# Mutational analysis of a minibinder against a Sphingomonas YbjN domain-containing protein

The target was a YbjN domain-containing protein from Sphingomonas.

Target sequence: MAHPMILALALLGAPAPSEAPIDASDSGIFEQQLRDMGYAPGKFEINGETATTRIQLDRGDTLSIILGGCTAGSRCSYVVLVGAFDDVEKPPADWVARMNVDHDLIKVWVNDMGLLTYSAGGVMTGASRATLRNWIDLVEQSSRHLAWQAKTDRLTTTVKPPLKR

Starting minibinder sequence: MTFEEEIKELFEDAAKEYQNLRAINPKSVSAENLQEFLRELYLGDALYIYEKHKEEHPELTEEDIIKMFLKRFNEIMKELN

Computed backbone of the complex, before any changes:
Amino acid sequence: MAHPMILALALLGAPAPSEAPIDASDSGIFEQQLRDMGYAPGKFEINGETATTRIQLDRGDTLSIILGGCTAGSRCSYVVLVGAFDDVEKPPADWVARMNVDHDLIKVWVNDMGLLTYSAGGVMTGASRATLRNWIDLVEQSSRHLAWQAKTDRLTTTVKPPLKR
Amino acid sequence: MTFEEEIKELFEDAAKEYQNLRAINPKSVSAENLQEFLRELYLGDALYIYEKHKEEHPELTEEDIIKMFLKRFNEIMKELN
């Protein structure tokens, strides 16, 4: 009888790989999911209530990915994306305030090394791989615009070439 | 990919990025500001693509690529604006 139709119905009900859910609550699982998505993360390093890895973005910038609210790298409650610009030191406070008005998806600040920094926090409960990729892409695009604003406002010492992959 | 395919993809990427940034930024960031940013960014990519393929296209110069890019980029931005 028609046992191939049972398999076909099961396949029609399965989500596409881009729609597959992520699990950002566990650093080991999430690390593998980032790798499956093609990001090539390092191993998550656990430090107190956080777990941190890094990826290289398409244009070569480094993005830190931080899981927060964790218990030993598990049961994490949120994700933070963070990047910094080595060539933008001590931007004026009023300029930073304007950047926070200009950008909806990133927080703009100065890290403890005095470097221009951006971050975005999110709760990924129920998120798909497509949602995560879109979020990372939009944050990257915002960060590149931010870097260009710093250059245009003469806050950089040297702008590295924006080479595509 | 061929030079022509990479150039086509470049303009598709630029259009998508413009639409993304317009959709997520408040009105305090003008269309002109975003276009100026993306024009500079993607001109760099166009020159990189030219350098990668220039032996295949000895008839093209860097100036030819700059002129083509600026003309086509501005046309696309007008269509999207």

All structures, and all gains, losses and neutral effects reported here, were computed rather than measured.

## 1. Candidate P26S

Binder P26, in the loop between helices 1 and 2, rested against target D102. Introduced into the starting design, P26S produced a predicted gain in binding.

S26 made no persistent contact with the target, and binder I24 lost its contact with target L138, so the contacts did not explain the gain. Replacing proline frees a backbone NH and relaxes the chain, which may have suited this loop. The candidate became the baseline.

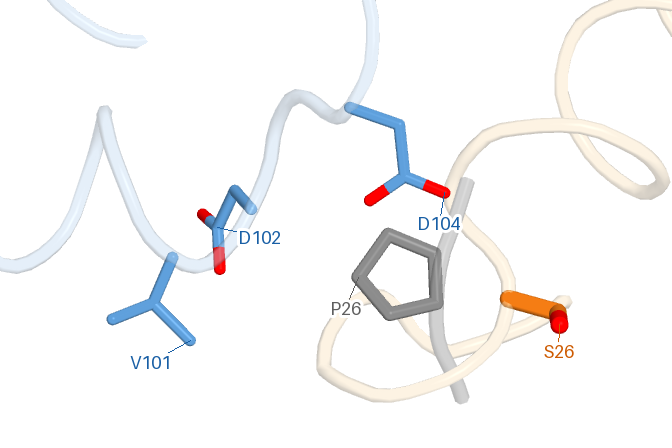
Binder mutation P26S near target V101, D102 and D104, with the old side chain in gray, the new one in orange and target residues in blue. Each close-up shows one of several predicted models, with close polar atoms joined by dashes; some don't hold up in repeat predictions, and the text doesn't count them.

## 2. Candidate A14L, N25S, L34I

Binder A14, in helix 1, had no lasting target contact. N25, in the loop, hydrogen-bonded to the backbone of target D104, and L34, in helix 2, lay against target H145. The model indicated improved binding for A14L, N25S and L34I together.

L14 stayed out of contact, S25 only grazed target D102 and D104, and I34 only grazed H145. Their neighbors changed more. Binder I24 formed a backbone-to-backbone hydrogen bond with D104 and regained L138, while S26 hydrogen-bonded to the backbone of target V101. Binder S28 lost its packing against D102, and V29 its packing against H145. A resettled loop with better backbone pairing may account for the gain, although no single mutation could be credited. All three were carried into the new baseline.

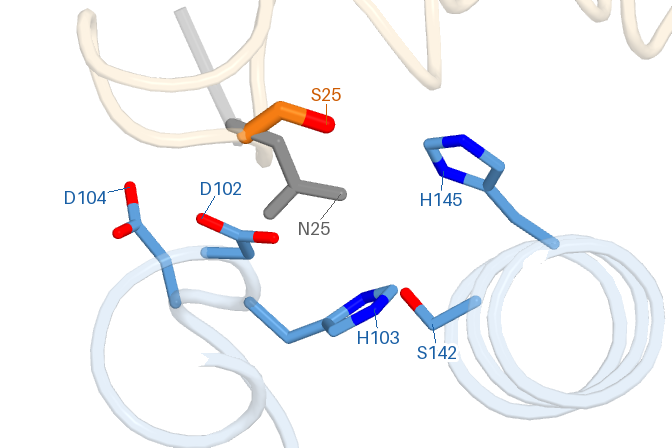
Binder mutation N25S with target D102, H103, D104, S142 and H145.

## 3. Candidate F37Y

Binder F37, in helix 2, nestled against R144, H145 and W148 on a target helix. Computed binding for F37Y was essentially unaltered.

Y37 touched the same residues, suggesting that the ring did the work and the added hydroxyl was merely tolerated. Elsewhere, binder Y48 lost its contacts with target R165 at no evident net cost. The baseline was retained.

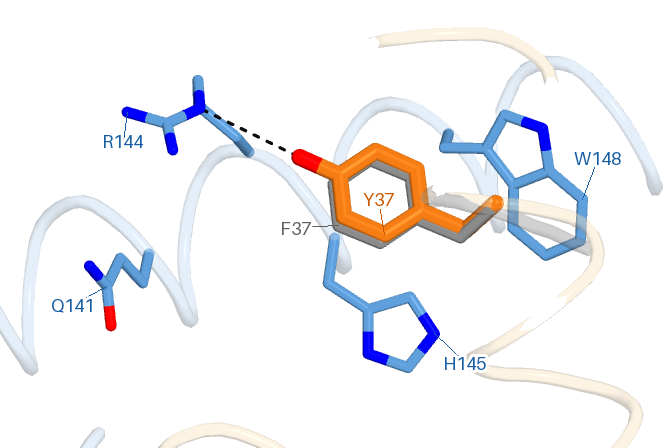
Binder mutation F37Y with target Q141, R144, H145 and W148.

## 4. Candidate N20H, S26R, S28I

Binder N20, in helix 1, touched target L138 and hydrogen-bonded to Q141. In the loop, S26 lay against target D102 and hydrogen-bonded to the backbones of V101 and D102, while S28 hydrogen-bonded to D102. Carrying N20H, S26R and S28I, the modelled complex appeared far less stable than the baseline.

H20 preserved the contacts of asparagine. R26 gave up V101 and D102 for a salt bridge with target D104, and I28, which has no hydroxyl to donate, leaned on V101. The new salt bridge probably could not make up for the lost hydrogen bonds around D102, but the individual effects were not separated. None of the mutations was kept.

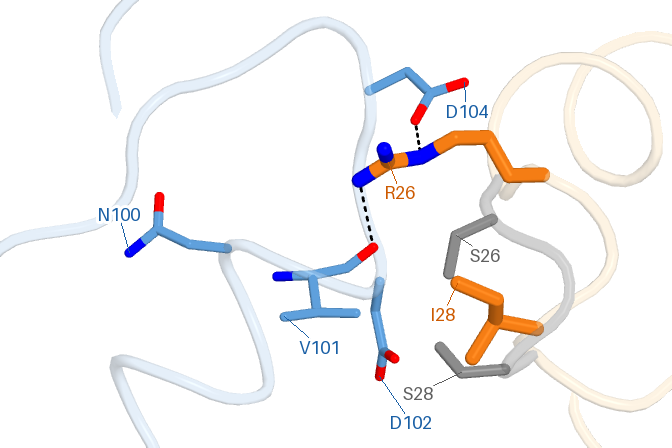
Binder mutations S26R and S28I with target N100, V101, D102 and D104.

## 5. Candidate S26A

S26A removed the hydroxyl from binder S26, the loop residue that hydrogen-bonded to the backbones of target V101 and D102. In the prediction, this variant looked like neither a better nor a worse binder than the baseline.

A26 lost the bond to V101 but still touched D102 and kept the backbone-to-backbone bond with it. The hydroxyl therefore seemed dispensable. The main chain may matter more here, since alanine and serine both offer the NH that proline lacks. S26 was retained.

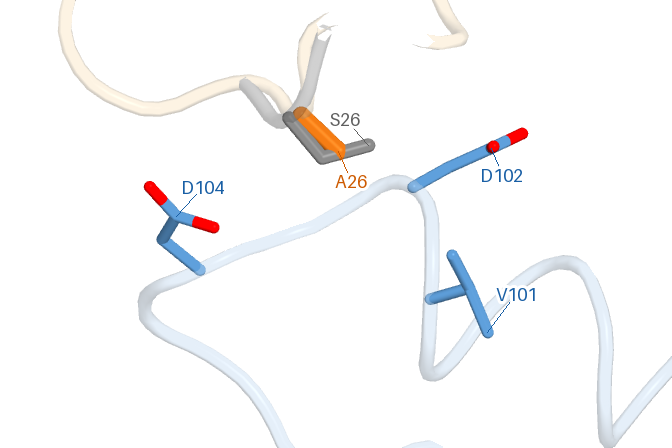
Binder mutation S26A with target V101, D102 and D104.

## 6. Candidate N33P, E40K, D45N

All three positions lay in binder helix 2. N33 hydrogen-bonded to target H145 and touched W148, E40 hydrogen-bonded to W148 and formed a salt bridge with K151, and D45 formed a salt bridge with R59. Applied to the baseline, N33P, E40K and D45N were together predicted to disfavor binding strongly.

The variant could not be placed reliably on the target, so no new contacts could be assigned. Each mutation carried a plausible cost: proline can disturb a helix and cannot reproduce asparagine's hydrogen bonding, K40 would bring a positive charge toward K151, and N45 would remove the charge paired with R59. Their shares remained unknown, and the candidate was discarded.

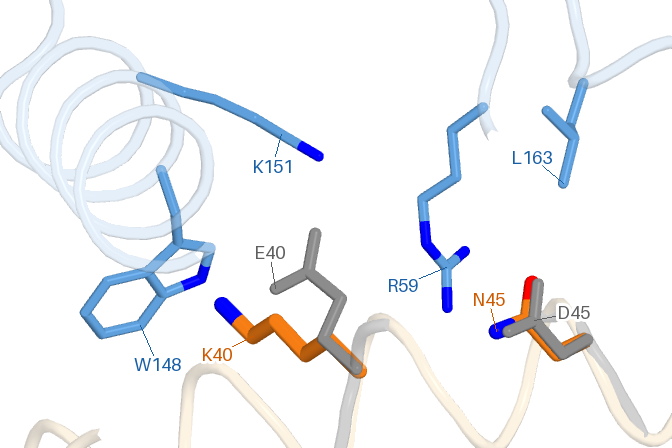
Binder mutations D45N and E40K, overlaid on the baseline pose, with target R59, W148, K151 and L163.

## 7. Candidate F37H

F37H placed a smaller, more polar ring at the binder position that met target R144, H145 and W148. Introduced into the baseline, it produced no net change in predicted binding.

H37 maintained contact with the same residues. As with tyrosine, the result suggested that this site accepted some polarity in a flat, aromatic side chain. The baseline kept F37.

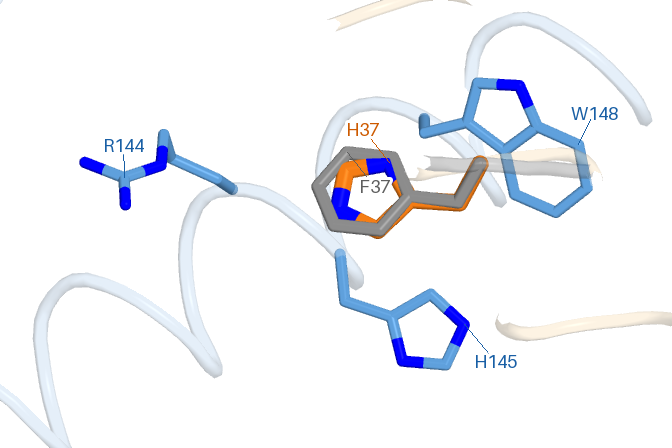
Binder mutation F37H with target R144, H145 and W148.

## 8. Candidate F37L

F37L replaced the binder ring lying against target R144, H145 and W148 with a branched aliphatic group. The model indicated severely impaired binding for this mutation.

No dependable binding geometry emerged. Because phenylalanine, tyrosine and histidine were all accommodated, hydrophobicity alone seemed insufficient. A planar ring probably fits the flat faces of arginine, histidine and tryptophan in a way that leucine cannot. The mutation was not adopted.

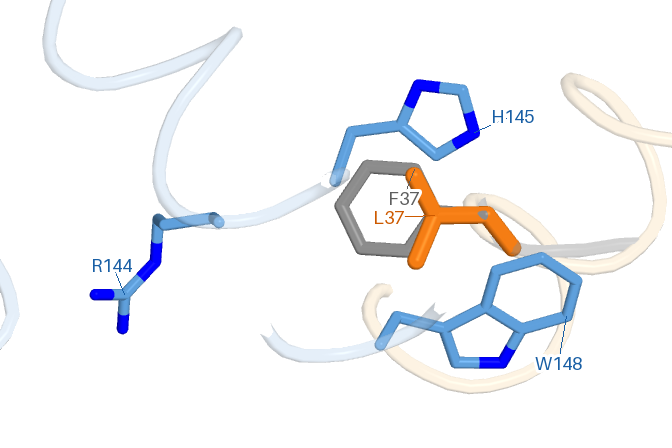
Binder mutation F37L, overlaid on the baseline pose, with target R144, H145 and W148.

## 9. Candidate I34E

Binder I34, in helix 2, made only glancing contact with target H145. Computed binding for I34E was much weaker.

E34 lay more fully against H145, while binder Y48 lost its contacts with target R165. These changes explained little, since F37Y had lost the same Y48 contacts without penalty. Leucine and isoleucine were both compatible with position 34, so the cost may have come from putting a charge where a nonpolar side chain supported the fold or the edge of the interface. I34 was retained.

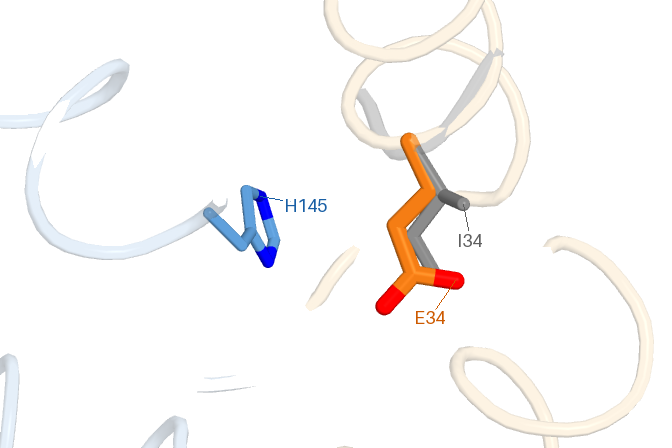
Binder mutation I34E with target H145.

## 10. Candidate S28H, V29T, E36I

In the binder loop, S28 hydrogen-bonded to target D102 and V29 rested against it. E36, in helix 2, lay along target W148. Carrying S28H, V29T and E36I, the predicted complex appeared much less stable than the baseline.

The binder's position on the target was too uncertain for contacts to be read. Histidine may have crowded D102, threonine added polarity to a packing position, and the branched isoleucine may have fitted poorly beside W148. Any of these could have contributed, and the baseline was left unchanged.

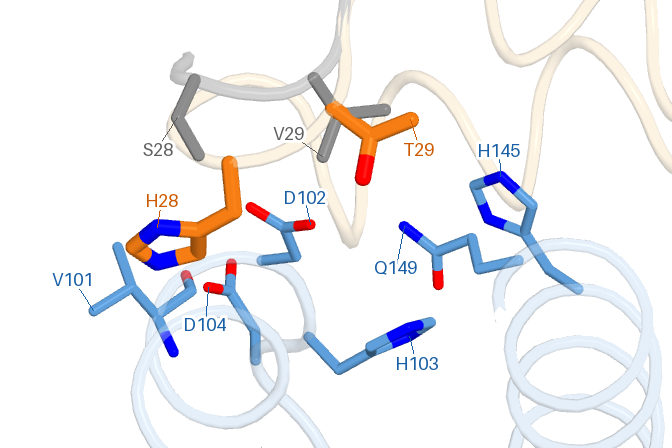
Binder mutations S28H and V29T, overlaid on the baseline pose, with target V101, D102, H103, D104, H145 and Q149.

## 11. Candidate N20L, D45E, Y48H

Binder N20 touched target L138 and hydrogen-bonded to Q141. In helix 2, D45 paired with target R59, and Y48 lay against target R165 and hydrogen-bonded to its backbone. The N20L, D45E, Y48H variant looked, by prediction, like a far worse binder than the baseline.

L20 still touched L138 but could not hydrogen-bond to Q141. E45 kept the salt bridge and also packed against R59, and H48 had no stable target contact. As the R165 contacts had already seemed expendable, the missing bond to Q141 was a plausible cause, though strain from the longer E45 could not be excluded. The candidate was set aside.

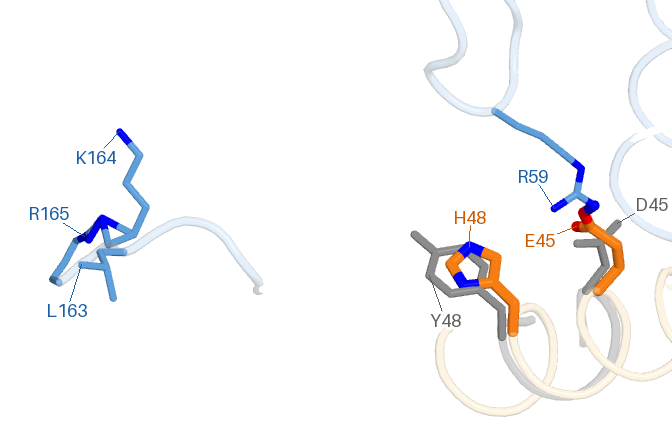
Binder mutations D45E and Y48H with target R59, L163, K164 and R165.

## 12. Candidate E36W

E36W substituted a large aromatic side chain for the binder glutamate that lay along target W148. Applied to the baseline, it was expected to disfavor binding strongly.

The model gave no trustworthy placement for the variant. Binder N33, F37 and E40 already surrounded W148, so a rigid indole may have found no room where the flexible glutamate had fitted. Loss of the negative charge may also have mattered. E36 was retained.

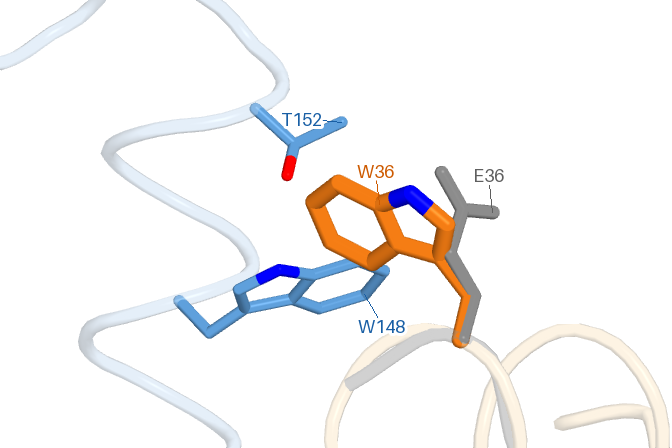
Binder mutation E36W, overlaid on the baseline pose, with target W148 and T152.

## 13. Candidate S26N

S26N put an amide side chain in place of binder S26, which touched target D102 and hydrogen-bonded to the backbones of V101 and D102. Introduced into the baseline, it produced no appreciable change in predicted binding.

N26 rested against both residues and kept the backbone-to-backbone bond with D102, but not the bond to V101. Serine, alanine and asparagine thus shared the D102 backbone pairing and performed alike, supporting a mainly main-chain role for this position. The baseline stood.

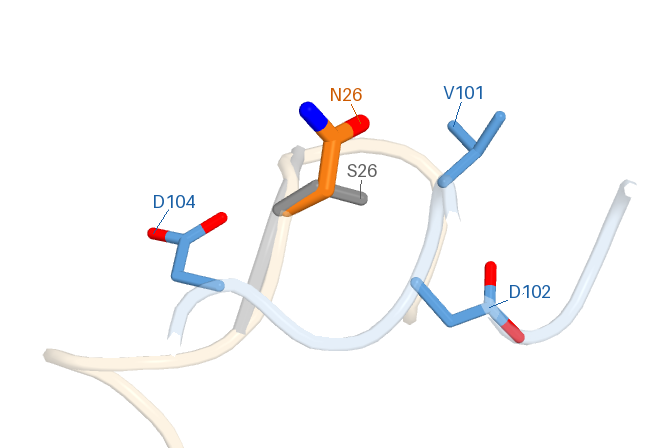
Binder mutation S26N with target V101, D102 and D104.

## 14. Candidate Y48D, Y50W, K52E

Of these residues in binder helix 2, only Y48 engaged the target, through packing against R165 and a hydrogen bond to its backbone. Y50 and K52 had no sustained contact. The model indicated essentially unaltered binding for Y48D, Y50W and K52E together.

None of the new side chains held a contact, and D48 formed no salt bridge with R165 despite its complementary charge. This stretch of the helix appeared peripheral to binding, although offsetting effects remained possible. The mutations were not carried forward.

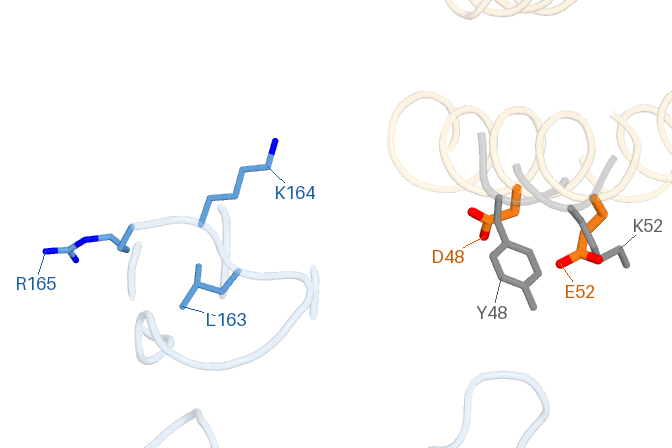
Binder mutations Y48D and K52E with target L163, K164 and R165.

## 15. Candidate Y48A

Y48A alone removed the binder ring and hydroxyl that met target R165. Computed binding was about the same as for the baseline.

A48 merely brushed R165. This isolated change suggested that the tyrosine contributed little, perhaps because R165 is the target chain's last residue and likely to be mobile. It also made Y48H a less likely cause of the loss in candidate 11. Y48 was retained.

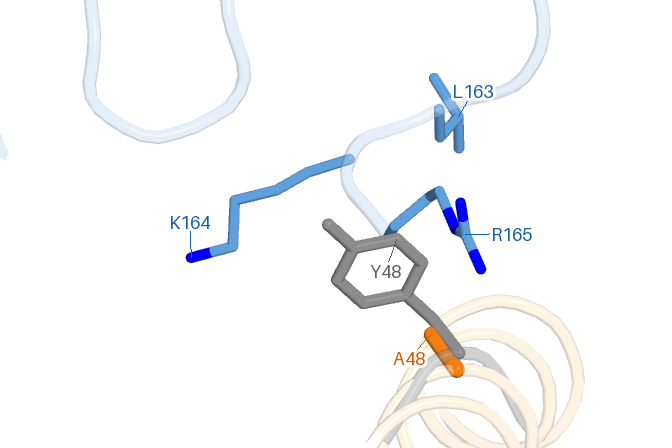
Binder mutation Y48A with target L163, K164 and R165.

## Final design and the target's preferences

The best design overall was candidate 2, which combined P26S with A14L, N25S and L34I. It was predicted to bind far better than the starting design, with a confidently modelled interface.

Final sequence: MTFEEEIKELFEDLAKEYQNLRAISSKSVSAENIQEFLRELYLGDALYIYEKHKEEHPELTEEDIIKMFLKRFNEIMKELN

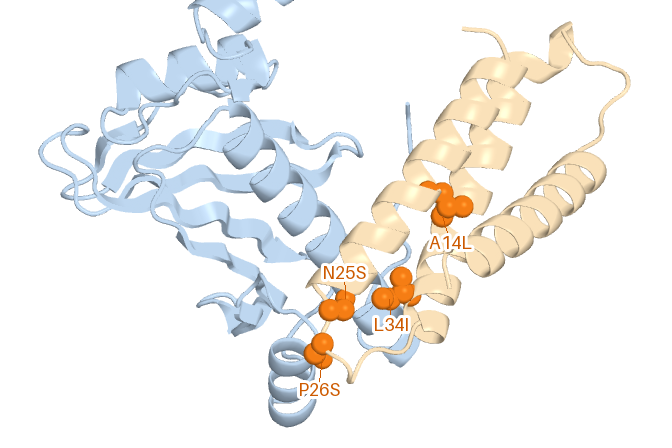
The final complex, with the target in pale blue, the binder in pale orange and side chains that differ from the start as orange spheres.

The predictions favored an aromatic ring at binder position 37, against target R144, H145 and W148, with phenylalanine, tyrosine and histidine performing alike. Around it, they favored keeping a nonpolar residue at 34 and glutamate at 36. Binder N33, E40 and D45 supplied polar partners for target H145, W148, K151 and R59, although their importance was tested only in combination.

At target V101 to D104, the predictions favored a binder loop able to pair through its backbone, with I24 also resting on target L105 and L138. Serine, alanine or asparagine suited position 26, and serine was preferred to proline. More tentatively, the results supported a small hydrogen-bond donor at 28 for target D102 and a hydrogen-bonding side chain at 20 for target Q141. Binder E17 and L21, against Q141, and L41, against R59, were never varied, while position 48 appeared to need no particular side chain.

The clearest mutations to avoid, each predicted to be very costly alone, were F37L, I34E and E36W. Combinations that enlarged the loop residues facing D102, or removed the acidic partners of K151 and R59, were also strongly disfavored.